# Mutating a helical minibinder against RecU

Target, the Holliday junction resolvase RecU from Bacillaceae: MKKSKTNHGKVFEKEFFNSSPSDIFVQRLKDDTMKFKNVQNCCDFIAYSYPNIFLFELKTTKQKSLPFSNISQYQIDTLNTHSKLSGVITGFVINFRSPNYQTHFVPADKIYDFYYNNSGGRKSFPLEWVQDNGILLPATLIRTRYKFDLSPILSP

Starting binder, 88 residues: SDKEKEARRALDLIVEMAQLLVSMVQKFLKRKRKRKKRGKGDDDDEDEKKDRRMLRQIIHFAKHIFMFKIQLDNMEEEIEEEEEEEEE

Predicted starting complex, target first:
Amino acid sequence: MKKSKTNHGKVFEKEFFNSSPSDIFVQRLKDDTMKFKNVQNCCDFIAYSYPNIFLFELKTTKQKSLPFSNISQYQIDTLNTHSKLSGVITGFVINFRSPNYQTHFVPADKIYDFYYNNSGGRKSFPLEWVQDNGILLPATLIRTRYKFDLSPILSP
Amino acid sequence: SDKEKEARRALDLIVEMAQLLVSMVQKFLKRKRKRKKRGKGDDDDEDEKKDRRMLRQIIHFAKHIFMFKIQLDNMEEEIEEEEEEEEE
């Protein structure tokens, strides 16, 4: 009768995907039905909203900071590199389940700079830093799942 | 080399963009099938406007993929030149 323990990462990914506007294209890159051998995906989602291509890596935590151990250097390096391409916007969508499911898009170059140069010896991205350097994606609880307003990053 | 890393990342990105393009086309075709099954109704003008917007997005995105293919071809050419110089 009782279901499996909740996979918060998969729940957050589904909530993010289902929050996409109907006229914006979003694709999960690690969809089991569209895997390509020998391709290393840099992130969870790719989206297109003319004139920009978006690359999103999603992270969720119950802590008040996102540990560096939860992200790979490959993701940090590759998303930063792609952000330099014309019309390509990349970054991390960081979800703090407490307090209030606060969720921000942080551009990849800011993640890169903090990780390599400006962490001050920290091994995590604090909630306050994410709030200061990211774009808030307002979240509304609808029954048992959150819906995000993605317009701040898709239609700036 | 840094150029080889950039070329590999660009190739992987092109594959990722191709996945999105397939998804865009599939979503467009699915809307057409659902509308065909539902029959013609009061929503046809809005559905047509949405289909046109989706088609424009597909066309624009395909042009972006072509631009990145050109970038990849340039990176491959630079890698070949660099390897030839090192062999001498």

Two binder helices lie across the target's strands (F25, I46, Y48, I53, L55), reaching a helix (T78, T81, H82) and nearby loops (F36, V39, Y50, L85). All structures are computed, and changes in binding come from a model's assessment of each interface, with nothing measured. Each variant mutates the reference, the best binder so far.

## E16H

Problem: Binder E16 touches target L29 and hydrogen-bonds to the C42 backbone. Would E16H be expected to beat the starting design?

Solution: Most likely, yes. H16 keeps L29 and hydrogen-bonds to target N41 and the Q40 backbone. A neutral polar group may suit this loop better than a carboxylate. E16H becomes the reference.

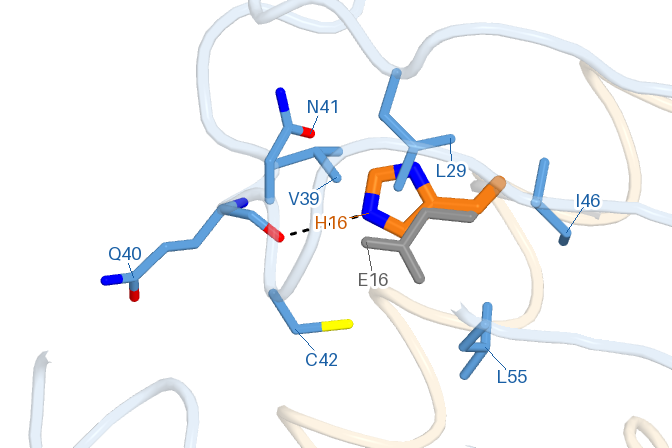
E16H near target L29, Q40, N41 and C42, with the old side chain gray, the new one orange and target residues blue. Each close-up shows one of several predicted models, with close polar atoms joined by dashes; a bond that most other predictions lack is treated as absent in the text.

## M17V

Problem: Binder M17 only grazes target I46 and I53. Is M17V predicted to help, hinder or neither?

Solution: It hinders. V17 makes the same faint contacts, so these explain little. Valine branches at its beta carbon, which may unsettle the helix.

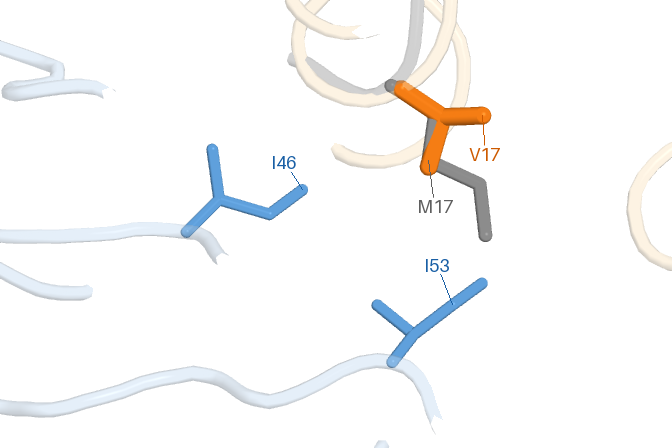
M17V beside target I46 and I53.

## L13S

Problem: Binder L13 rests against target L55 and H82. What is the modelled outcome of L13S?

Solution: Essentially unchanged binding. S13 loses L55 but both touches and hydrogen-bonds to H82, while binder R9 gains a salt bridge to target D77. These gains may offset the lost hydrophobic contact.

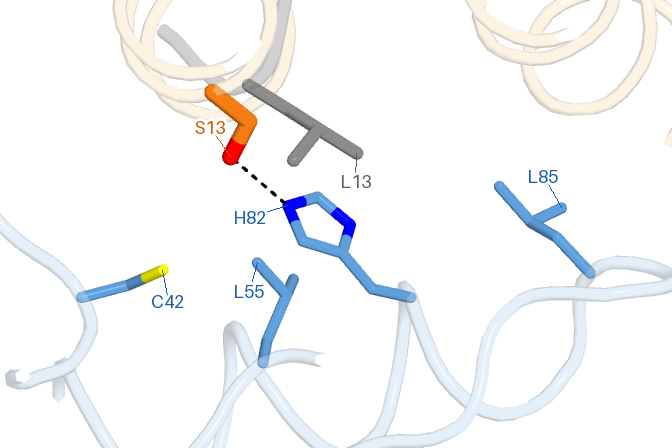
L13S near target L55 and H82.

## H16Q

Problem: Binder H16 touches target L29 and N41, hydrogen-bonding to N41 and the Q40 backbone. Is predicted binding gained or reduced with H16Q?

Solution: Neither. Q16 preserves both bonds and the L29 contact, suggesting that the ring itself is dispensable.

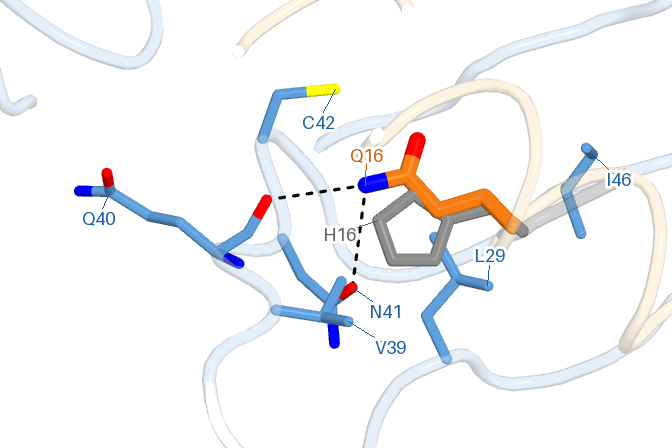
H16Q near target L29, Q40 and N41.

## L13N

Problem: With L13N replacing the leucine that meets target L55 and H82, would the binder be expected to lose grip?

Solution: Yes, its grip would loosen. N13 hydrogen-bonds to H82 but nestles against neither residue. Unlike serine, it seems to get too little back for placing a polar group beside a hydrophobic patch.

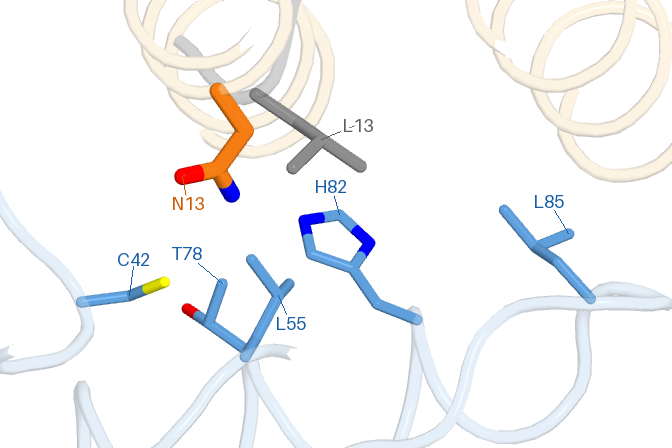
L13N near target L55, H82 and L85.

## K27Y

Problem: Binder K27 lies against target F25 and hydrogen-bonds to the S22 backbone. How does K27Y change predicted affinity?

Solution: It probably leaves it unchanged. Y27 keeps F25 and drops the hydrogen bond, which therefore appears nonessential.

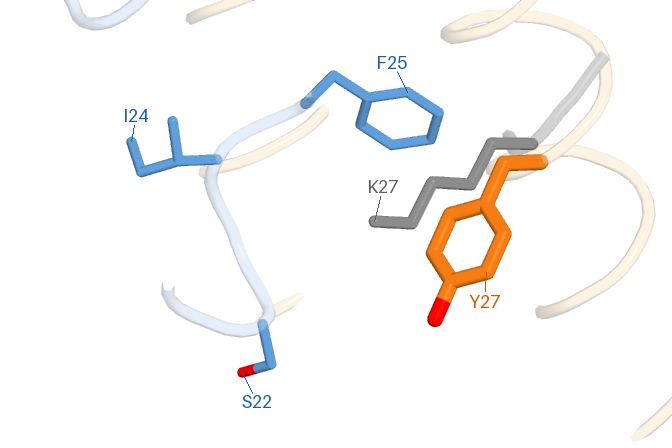
K27Y near target S22 and F25.

## M17I

Problem: M17I replaces the methionine brushing target I46 and I53. Would this variant be expected to outdo the reference?

Solution: Probably not; it would fall short. I17 makes fuller contact with I53, yet binder H16 and Q57 each lose a hydrogen bond. As with valine, beta branching may fit this helical position poorly.

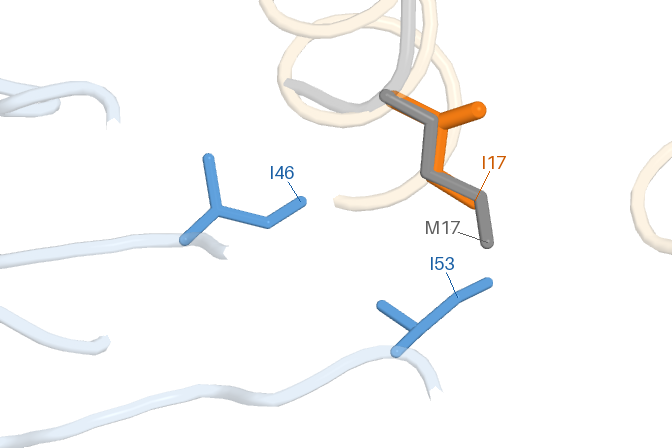
M17I beside target I46 and I53.

## V15A

Problem: Binder V15 contacts target F36 and V39. What is the computed verdict on V15A: a help, a hindrance or neither?

Solution: Neither, really. A15 still reaches both loop residues, so a methyl group seems sufficient.

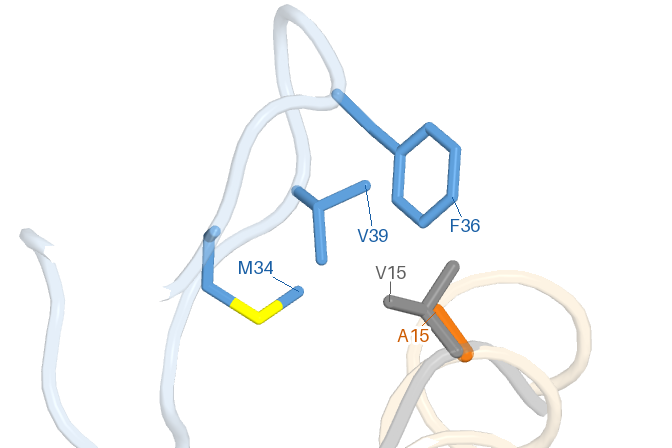
V15A beside target F36 and V39.

## L13V

Problem: Binder L13 spans target L55 and H82. How does L13V bind in the model?

Solution: Much worse. V13 touches only H82, and binder Q57 loses its hold on target Y48 and Y50. Valine probably lacks both leucine's reach and serine's compensating hydrogen bond, and its branching may disturb the helix.

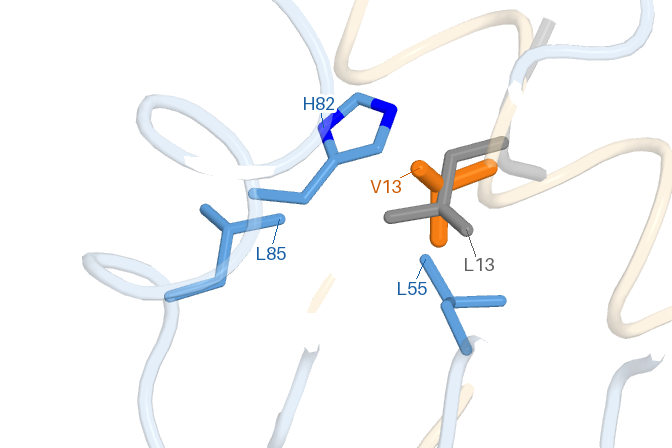
L13V near target L55 and H82.

## Q57F

Problem: Binder Q57, on the second helix, touches target F25, Y48 and Y50 and hydrogen-bonds to the D23 and Y50 backbones. Does Q57F gain or lose predicted binding?

Solution: It loses a great deal. F57 contacts D23, F25 and Y50 but gives up Y48 and both bonds. Despite the aromatic surroundings, the target's backbone apparently needs a polar partner here.

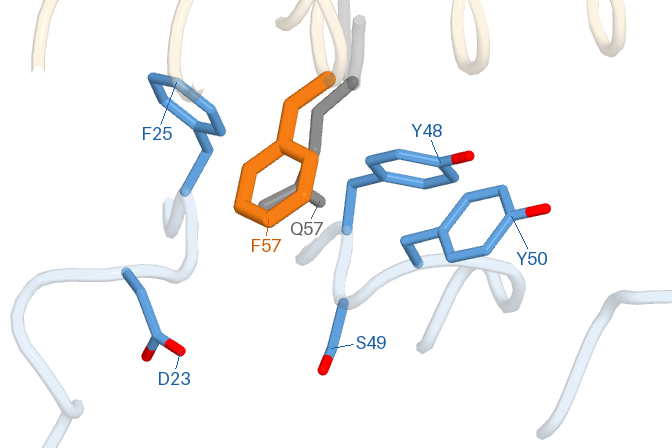
Q57F among target D23, F25, Y48 and Y50.

## K27W

Problem: K27W replaces the lysine that meets target F25 and the S22 backbone. Would the modelled grip weaken?

Solution: Yes. W27 spreads over target D23, I24 and F25, while binder L13 loses target L55 and binder H16 loses its Q40 bond. Tyrosine also gave up S22 without a predicted cost, so the likelier cause is tryptophan's bulk shifting the helix.

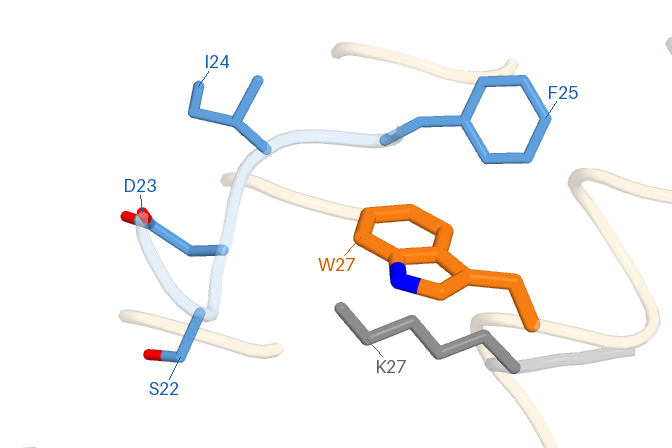
K27W near target S22, D23, I24 and F25.

## Q57I

Problem: Binder Q57 links the target's D23 and Y50 backbones amid aromatic rings. What does Q57I do to predicted affinity?

Solution: It probably lowers it. I57 retains F25 and Y48 but cannot make either hydrogen bond. Keeping Y48 may explain why it fares less badly than phenylalanine.

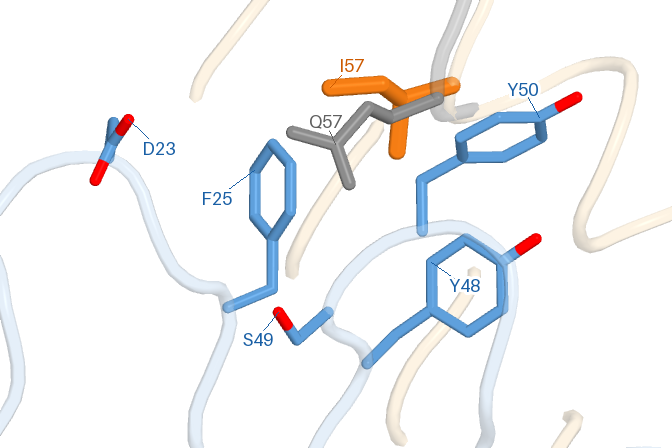
Q57I among target D23, F25, Y48 and Y50.

## D12W

Problem: Binder D12 touches target V39. If built, would D12W be expected to bind better than the reference?

Solution: Probably not; they would be even. W12 adds target L29, N41, C42 and L55, with a hydrogen bond to N41. However, binder H16 loses both its loop bonds, so one set of interactions seems to replace another.

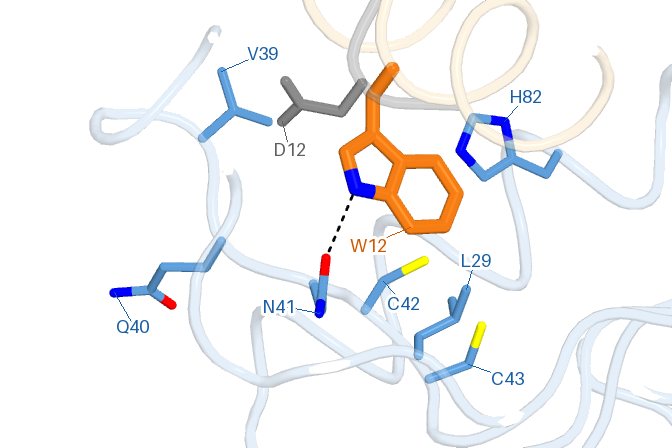
D12W near target L29, V39, N41 and C42.

## A10F

Problem: Binder A10 scarcely reaches target H82. Does the prediction make A10F a help, a hindrance or neither?

Solution: A large help. F10 settles against target L85, while binder E6 and R9 gain contacts with target T81 and Y74, respectively. The ring probably covers hydrophobic surface beyond alanine's reach. A10F joins E16H in the new reference.

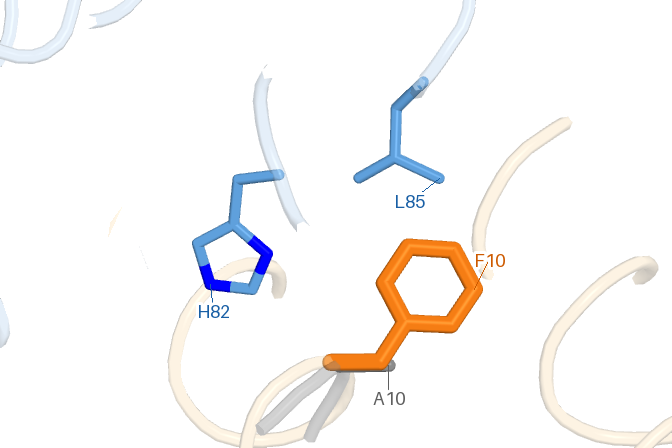
A10F beside target H82 and L85.

## K27R

Problem: Binder K27 still meets target F25 and the S22 backbone. What binding outcome is computed for K27R?

Solution: About the same binding. R27 preserves both interactions, as befits another long, positively charged side chain. The reference keeps lysine.

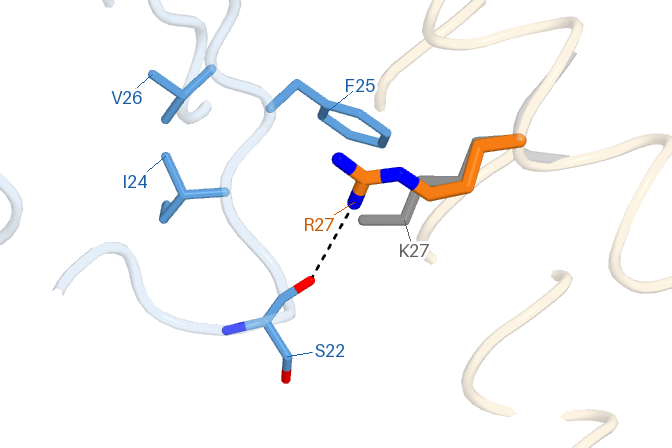
K27R near target S22 and F25.

## The final design and what RecU favors

The best design carries E16H and A10F. It is predicted to bind far better than the start, with a confidently modelled interface.

Final binder: SDKEKEARRFLDLIVHMAQLLVSMVQKFLKRKRKRKKRGKGDDDDEDEKKDRRMLRQIIHFAKHIFMFKIQLDNMEEEIEEEEEEEEE

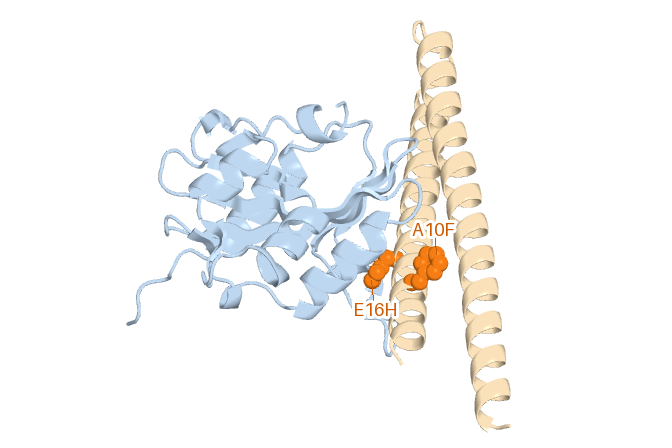
The final complex, with the target pale blue, the binder pale orange and the changed side chains as orange spheres.

The predictions favor phenylalanine at binder position 10 against target L85, and histidine or glutamine at 16, bonding to the target's Q40–N41 loop. They favor glutamine at 57 for its backbone hydrogen bonding, methionine at 17, and leucine at 13 against target L55 and H82, though serine does about as well there. Binder L20, M24, F61 and F68 add hydrophobic contacts with the target's strands and L85, but were never varied.

Binder position 12 tolerates tryptophan, 15 alanine, and 27 tyrosine or arginine, all without predicted gain. The models argue against valine or asparagine at 13, beta-branched residues at 17, tryptophan at 27, and hydrophobic replacements for binder Q57.